Mutating an antibody Fv against ferredoxin

The target was a bacterial ferredoxin: MAYKIWVDREACIGAGTCVDIAPNVFALDDEDICVVLDPTGDSDQDILVASQDCPMQCIYLFNPNTDEQVYP

The starting Fv, numbered sequentially along each chain, was: VH: QVQLQQSGAELMNPGASVKISCKSTGYTSTLYELEWVKQRPGHGLEWMGEILLASGNTNHNEKFKGKAIFTADASSNTAYMELSSLTSEDSAVYYCARSLSKKSSYLSYWGQGTLVTVSA VL: DVLMTQTPLSLPVSLGDQASISCRSSQTTQNLRGTNYLEWYLQKPGQSPKLLIYKASNRASGVPDRVSGSGSGTDFTLKISRVEAEDLGVYYCFQNFFGRPTFGGGTKLEIK

Here is the predicted structure of the unmutated complex.
């Protein structure tokens, strides 16, 4: 299952934890904000941990089939 | 400054496919999302979906899944949208748009629009 | 999907009048921190849309003081204090929250 991922850019502080945890899913753009390269690039668990470790809770995860919000 | 240049107008037969382009200049990074917006005559603006130039990752408005395919050529900083099985309801101006890179999602840059006309 | 309802659909005015446009969303546009992801765009005849207002009330660069936005959550208003010819066109509200953005139906500001 591939999460549907949305980054709240306005809330994000550019801590880089998303890339540290899920480097094949996320990259930092030239403003140091997470962008989604490939939602299947790392395990669903790594993506969830990346979202949970975001200090601003700016990475939103949804079930791709039901649109149910998984995190936060 | 970022500029978005779209391909020219298209006159198409029903049932055909068309591919239109949007080239971004003035910004060398490909780590941005490019948005596609439809505007039918007499109708408002309608968000179709987006693509991240660098990876080709896409999000669609569900209404346009199966109608629109988004692709990108990161080396030329160009996004493409292909519309298939054209009908008169696909006759519209199609815009590409993108945000400023700095902590914003607002659509600050818009292409000039590409008119697609599907004959009756 | 989030439904964005604009009223009125057409707003005839005389130059110098105040204009007011309403936008209502079917779901909140507000994140956990109270930021409203609600934008206003103006499309002048024959032109691409241009950003006027972001985060409900902030004017984009080059937008005159007579154009203002207000509201929060689900109810938003765009006001133009003294309409000038350059203000004529179609105004769209736009919610851009949760990566599933939607436009309002548009309001045409035109001369009586």
């Amino acid at each position: 299952m591939a999460y549907k991922i949305w980054v709240d850019r306005e809330a994000c502080i550019g801590a880089g934890t998303c890339v540290d945890i899920a480097p094949n899913v996320f990259a930092l753009d030239d403003e140091d904000i997470c962008v989604v390269l490939d939602p299947t690039g790392d395990s669903d668990q790594d993506i969830l941990v990346a979202s949970q470790d975001c200090p601003m809770q700016c990475i939103y995860l949804f079930n791709p089939n039901t649109d149910e919000q998984v995190y936060p | 400054q970022v500029q978005l240049q779209q391909s020219g107008a298209e006159l198409m037969n029903p049932g055909a496919s068309v591919k239109i382009s949007c080239k971004s200049t003035g910004y060398t990074s490909t780590l941005y999302e490019l948005e596609w917006v439809k505007q039918r005559p007499g109708h408002g603006l309608e968000w179709m979906g987006e693509i991240l130039l660098a990876s080709g990752n896409t999000n669609h408005n569900e209404k346009f899944k199966g109608k629109a395919i988004f692709t990108a050529d990161a080396s030329s900083n160009t996004a493409y949208m292909e519309l298939s099985s054209l009908t008169s309801e696909d006759s519209a101006v199609y815009y590409c748009a993108r945000s400023l890179s700095k902590k914003s999602s607002y659509l600050s840059y818009w292409g000039q629009g590409t008119l697609v006309t599907v004959s009756a | 999907d989030v439904l964005m309802t604009q009223t009125p659909l057409s707003l005839p005015v005389s130059l110098g009048d105040q204009a007011s446009i309403s936008c209502r969303s079917s779901q909140t546009t507000q994140n956990l921190r109270g930021t409203n992801y609600l934008e206003w765009y103006l499309q002048k005849p024959g032109q691409s849309p241009k950003l006027l207002i972001y985060k409900a009330s902030n004017r984009a660069s080059g937008v005159p003081d007579r154009v203002s936005g207000s509201g929060s959550g689900t109810d938003f208003t765009l006001k133009i204090s003294r309409v000038e010819a350059e203000d004529l066109g179609v105004y769209y509200c736009f919610q851009n929250f949760f990566g599933r953005p939607t436009f309002g139906g548009g309001t045409k500001l035109e001369i009586k």

All structures and binding effects here came from computation, not experiment.

The first variant combined VH E33Y, VH L100R, VL G34L and VL Y37N. Of the original residues, only VL Y37 had steady contacts, lying against target D8 and E10 and hydrogen-bonding to D8. The variant ranked better and became the reference. VH Y33 now packed against target V35 and hydrogen-bonded to the V36 backbone, while VL N37 only grazed the target. Replacing an acid with an aromatic ring plausibly suited this acidic target's hydrophobic strand, though no mutation was isolated.

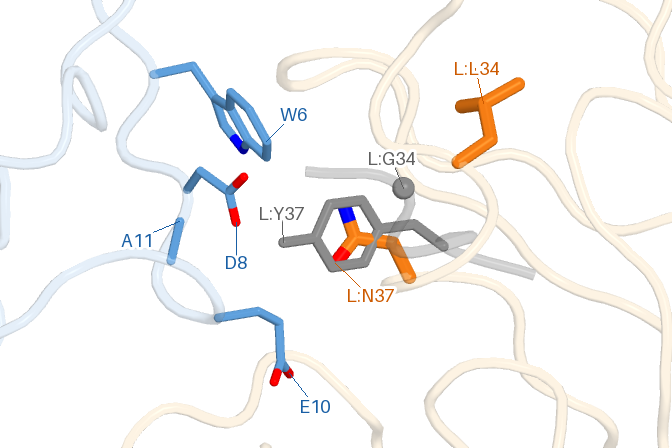
VL Y37N and G34L near target W6, D8 and E10, with old side chains gray, new ones orange and target residues blue. Here and below, any dashes link polar atoms that lie close in one sampled model; the description keeps to bonds found in a majority of the models.

VH S55T altered a serine that touched target L37 and hydrogen-bonded to its backbone. Predicted binding was greatly reduced, and the complex could not be modelled with confidence. The site may be too tight for threonine's extra methyl group.

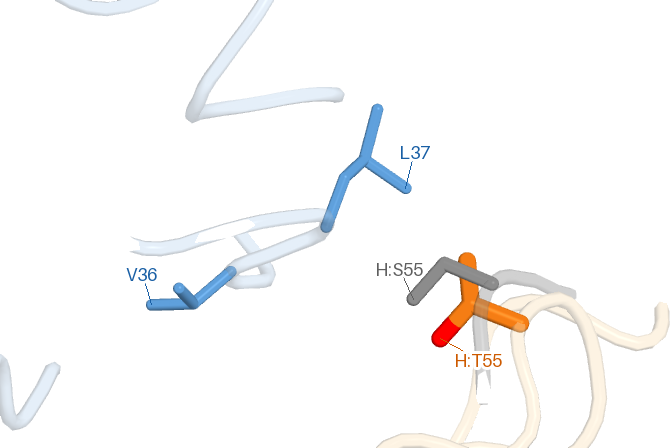
VH S55T beside target V36 and L37.

Next came VH Y33L, VH S104Q, VL K55Y and VL R100Y. VH Y33 held target V35 and V36, VL K55 formed a salt bridge with target E10, and the other two made only glancing contacts. This variant underperformed badly in silico, with no reliable binding mode. Losing the tyrosine's hydrogen bond or the lysine's charge could explain it.

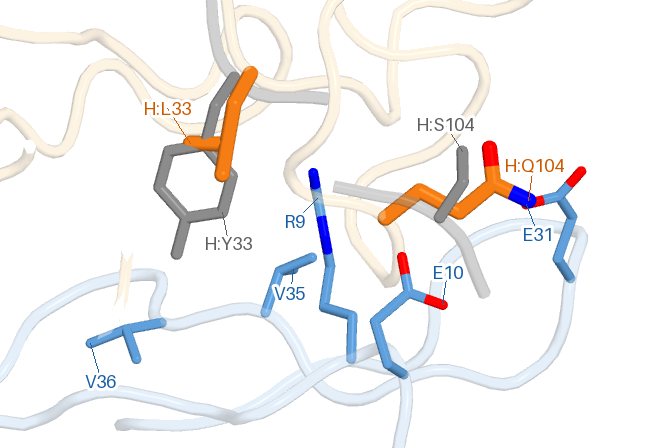
VH Y33L and S104Q, overlaid on the earlier pose, with target R9, E10, V35 and V36.

VH Y27K replaced a ring that rested on target D30 and hydrogen-bonded to it. The modelled interaction got weaker. The lysine found no steady partner, although VH S29 picked up a hydrogen bond to D30. Opposite charge was apparently no substitute for a well-placed tyrosine.

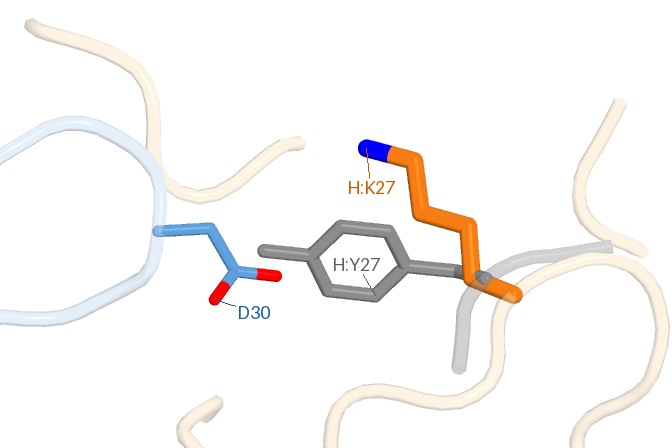
VH Y27K beside target D30.

VH Y33V and S105E were tried with VL N37V and P101Y. VH Y33 contacted target V35 and V36, VH S105 hydrogen-bonded to target E10, and the VL pair contributed little contact. The set ranked worse. VH V33 failed to engage the target, and VH E105 lay against target R9 but near D8. Both lost contacts and repulsion between acids may have mattered.

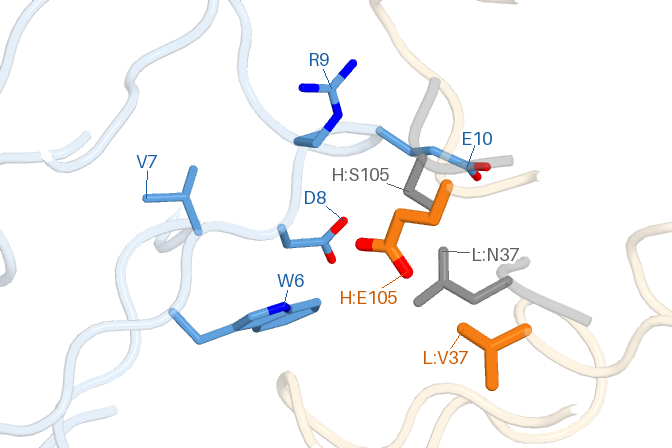
VH S105E and VL N37V near target D8, R9 and E10.

VH L52 packed against target V35 and L37, and the mutation VH L52P was predicted to be very damaging. No trustworthy complex emerged. Proline probably removed hydrophobic contact and may have distorted CDR-H2, which also carried VH S55 and N57.

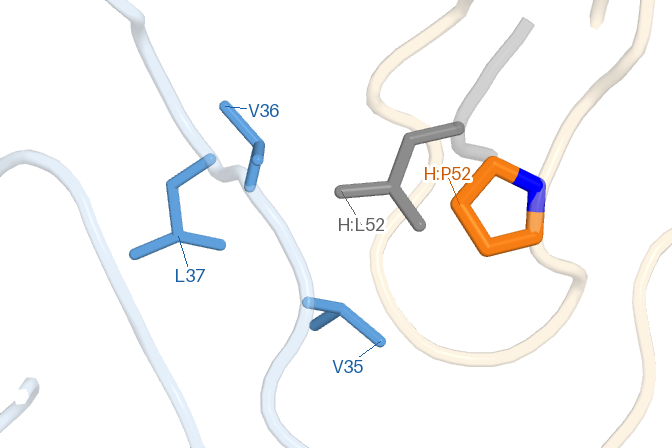
VH L52P with target V35, V36 and L37.

With VH S105W, the serine bonded to target E10 became a bulky aromatic. Predicted binding was reduced. The tryptophan leaned on target R9, but this seemingly did not compensate for losing the hydrogen bonds to E10.

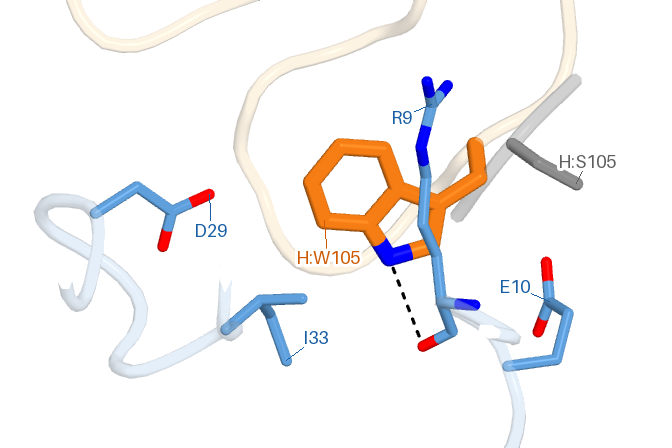
VH S105W near target R9 and E10.

Another variant joined VH L31E, S101T and S105Y with VL R33L. VH L31 touched target D29, VH S101 brushed target E31, and VH S105 bonded to target E10. VL R33 made a salt bridge with target D8 and hydrogen bonds to Y60 and the Q57 backbone. The variant ranked far worse, and its placement was uncertain. Putting an acid beside target D29 and removing the arginine were both plausible causes.

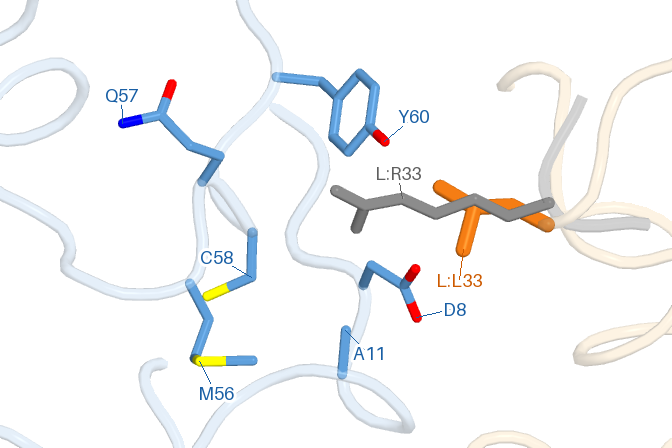
VL R33L, overlaid on the earlier pose, with target D8, Q57 and Y60.

VL N96D changed an asparagine lying against target W6. It outperformed the reference in silico and was carried forward. The aspartate kept the packing and added a hydrogen bond to W6, presumably accepting it from the indole NH. That bond may explain the gain, which came despite VH K102 losing its packing on target E31.

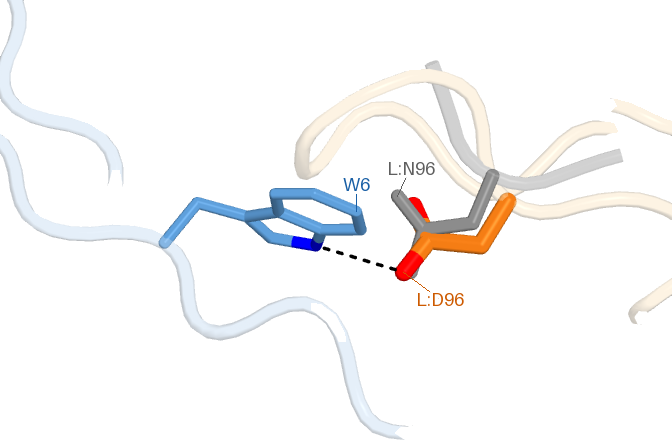
VL N96D beside target W6.

VH L31F, S104A and Y106W were then paired with VL D96K. VH L31 touched target D29, VH S104 had no steady partner, VH Y106 skimmed target R9, and VL D96 bonded to target W6. Predicted binding fell sharply, leaving no dependable pose. Lysine cannot accept the hydrogen bond from W6, and the larger rings may have crowded the interface.

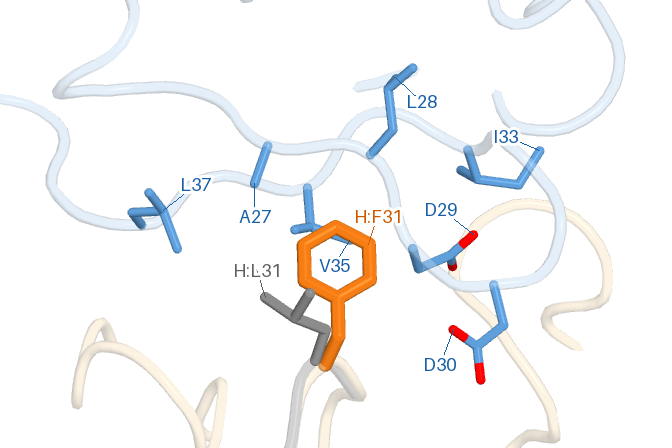
VH L31F, overlaid on the earlier pose, near target D29, V35 and L37.

In VH S104R with VL T35R and R100K, only VL R100 had been engaged, forming a salt bridge with target D67 while sitting near target K4. The combination underperformed in silico. VL K100 kept both relationships, VH R104 just reached target E10, and VL R35 found no partner. The contacts did not explain the decline.

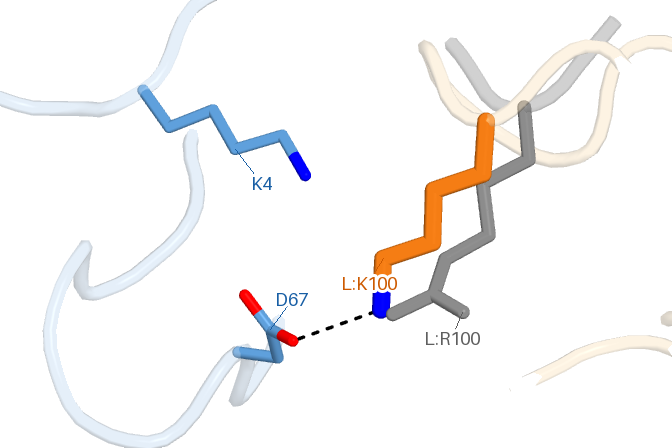
VL R100K with target K4 and D67.

VH Y27H, VH N57R and VL G99H followed. VH Y27 held target D30, VH N57 bonded to the target V36 backbone and touched L37, and VL G99 grazed target W6. The modelled interaction got much weaker, with no convincing arrangement of the complex. Two hydrogen-bonding residues had been replaced at once, and either could have mattered.

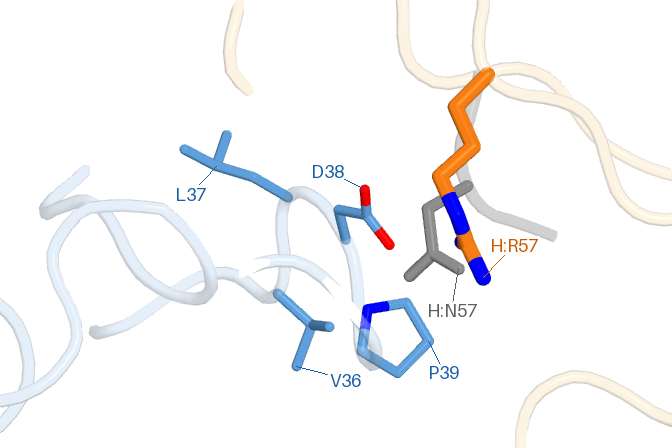
VH N57R near target V36, L37 and P39.

VH L31K, L52Y and N57M changed the residues facing target D29, V35 and L37, and the V36 backbone, respectively. The trio ranked far worse and could not be placed reliably. Methionine lacks asparagine's hydrogen-bonding amide, and tyrosine may have been too large for the VH L52 site.

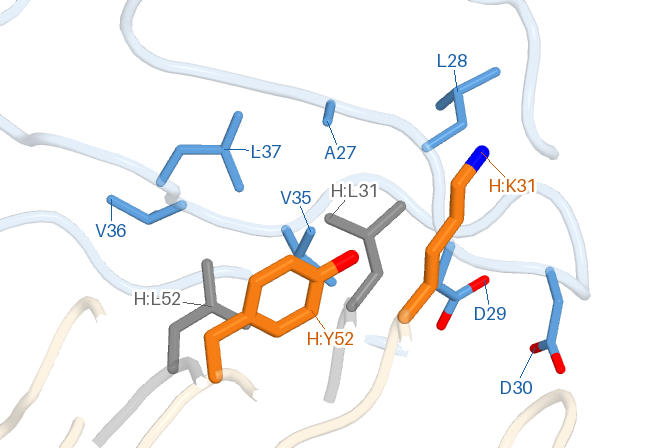
VH L31K and L52Y near target D29, V35 and L37.

VH N57F, S105K and Y106G came next. VH N57 bonded to the target V36 backbone, VH S105 no longer had a steady contact, and VH Y106 lightly touched target R9. The set was predicted to be strongly damaging. VH F57 spread over target V36, L37 and P39 without the hydrogen bond, and VL R33 lost its salt bridge to target D8. Added hydrophobic contact apparently could not offset these losses.

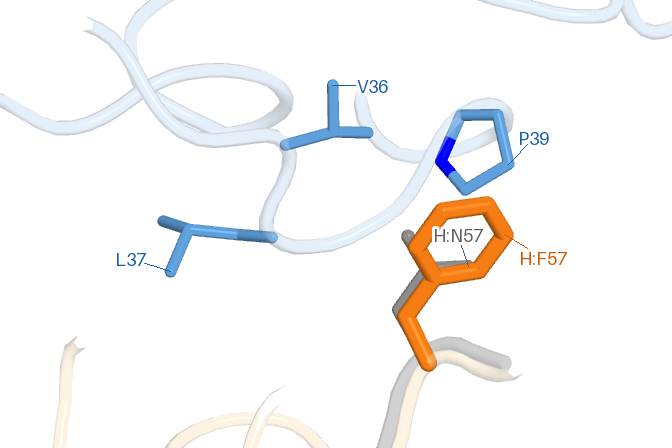
VH N57F with target V36, L37 and P39.

VH S99L, VH S104R and VL F97I altered residues with no steady target contacts. Predicted binding improved, and this became the reference. The new side chains scarcely met the target, but VH K103 gained a backbone hydrogen bond to target E31 and VL L34 packed against target D8, while VL D96 lost its contacts with W6. The benefit may have come indirectly, through loop positioning. VH S104R had also appeared in a poorer variant, so its own contribution was unclear.

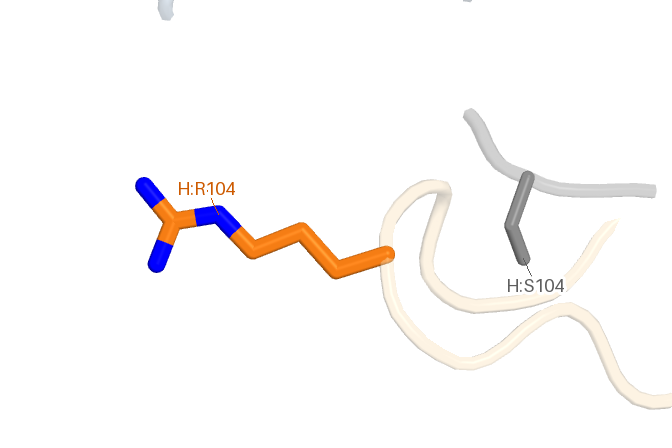
VH S104R, with the old binder overlaid on the new pose and no target residue close enough to draw.

VL R100K was then tried alone, at a position that now had no steady partner. It was predicted to be tolerated, ranking about level, and the reference kept its arginine. The lysine also stayed clear of the target, which probably explained the indifference.

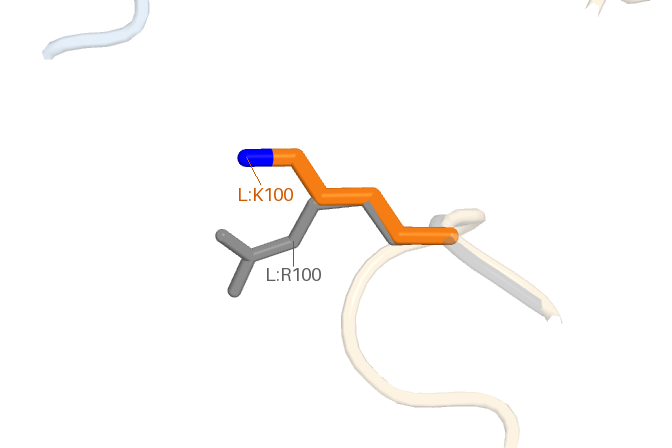
VL R100K, with no target residue close enough to draw.

VH S55A and S101T were combined with VL F98Y. VH S55 bonded to the target L37 backbone, VH S101 brushed target R9 and E31, and VL F98 lay against target W6, Y60 and F62. The variant ranked worse. VL Y98 preserved the aromatic contacts, but VH A55 touched L37 without a hydrogen bond, and VL L34 came away from target W6 and D8. The missing serine hydroxyl was one likely contributor.

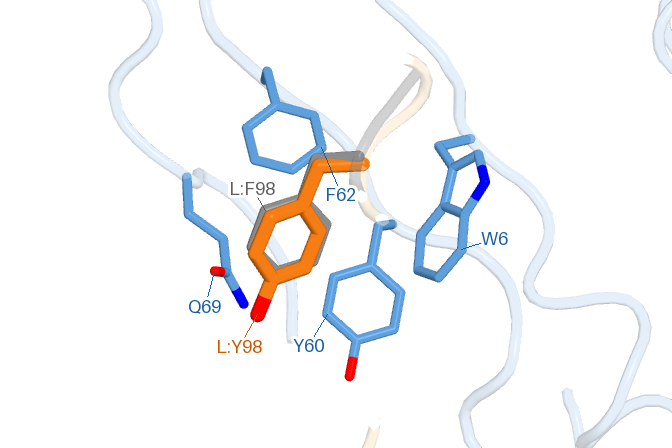
VL F98Y with target W6, Y60 and F62.

VH Y27H, N57L and R100D replaced residues contacting target D30, V36 and L37, and R9, respectively. Predicted binding was much reduced. VH H27 and D100 made no steady contacts, and VH L57 touched target V36 and P39 without the backbone bond. VH K102 and K103 also lost their bonds to target E31, suggesting that the disturbance spread along CDR-H3.

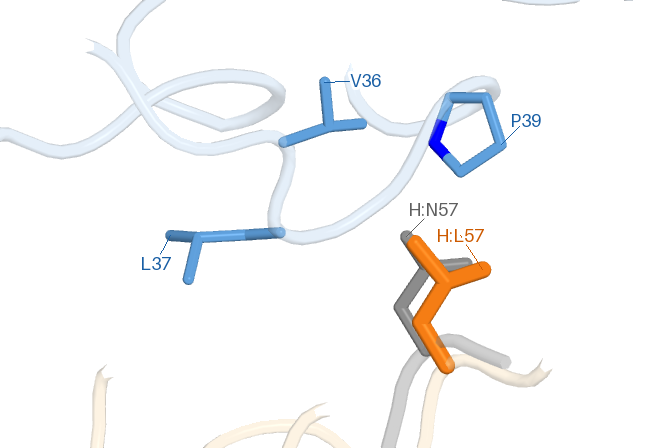
VH N57L with target V36, L37 and P39.

The best design carried VH E33Y, S99L, L100R and S104R with VL G34L, Y37N, N96D and F97I. It ranked far better than the start and had a confidently modelled interface.

Its sequence was: VH: QVQLQQSGAELMNPGASVKISCKSTGYTSTLYYLEWVKQRPGHGLEWMGEILLASGNTNHNEKFKGKAIFTADASSNTAYMELSSLTSEDSAVYYCARLRSKKRSYLSYWGQGTLVTVSA VL: DVLMTQTPLSLPVSLGDQASISCRSSQTTQNLRLTNNLEWYLQKPGQSPKLLIYKASNRASGVPDRVSGSGSGTDFTLKISRVEAEDLGVYYCFQDIFGRPTFGGGTKLEIK

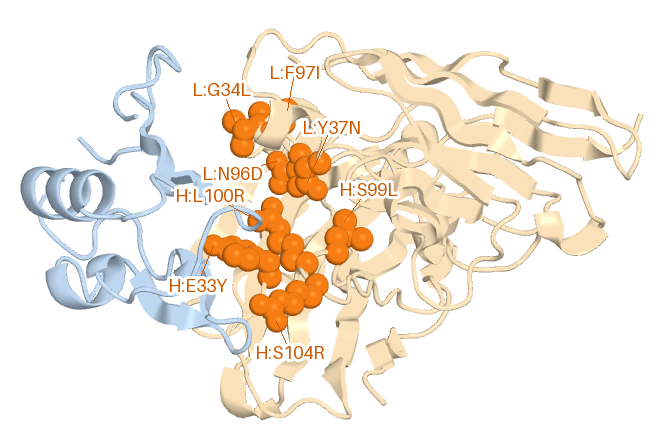
The final complex, with the target pale blue, the binder pale orange and side chains that differ from the start as orange spheres.

The predictions favored covering the target's V35 to L37 stretch with both hydrophobic packing and backbone hydrogen bonds: tyrosine at VH 33, leucine at VH 52, serine at VH 55 and asparagine at VH 57. Every variant that changed one of these ranked worse, though only positions 52 and 55 were tested alone. Nearby, tyrosine at VH 27 suited target D30, and VH L31 rested on D29.

Elsewhere, the favored design paired VL R33 and K55 with target D8 and E10, and placed hydrophobic VL L34 and F98 on the aromatic patch around target W6 and Y60. In CDR-H3, VH R100 lay against target R9, K102 and K103 made backbone bonds to target E31, and Y106 bonded to target E10. Aspartate was preferred to asparagine at VL 96, although its bond to target W6 did not persist. The predictions argued against trading hydrogen bonds for bulk, branching at VH 55, proline at VH 52 and, less certainly, acids beside target D8 or D29. Positive charge was no general remedy, even on this acidic target.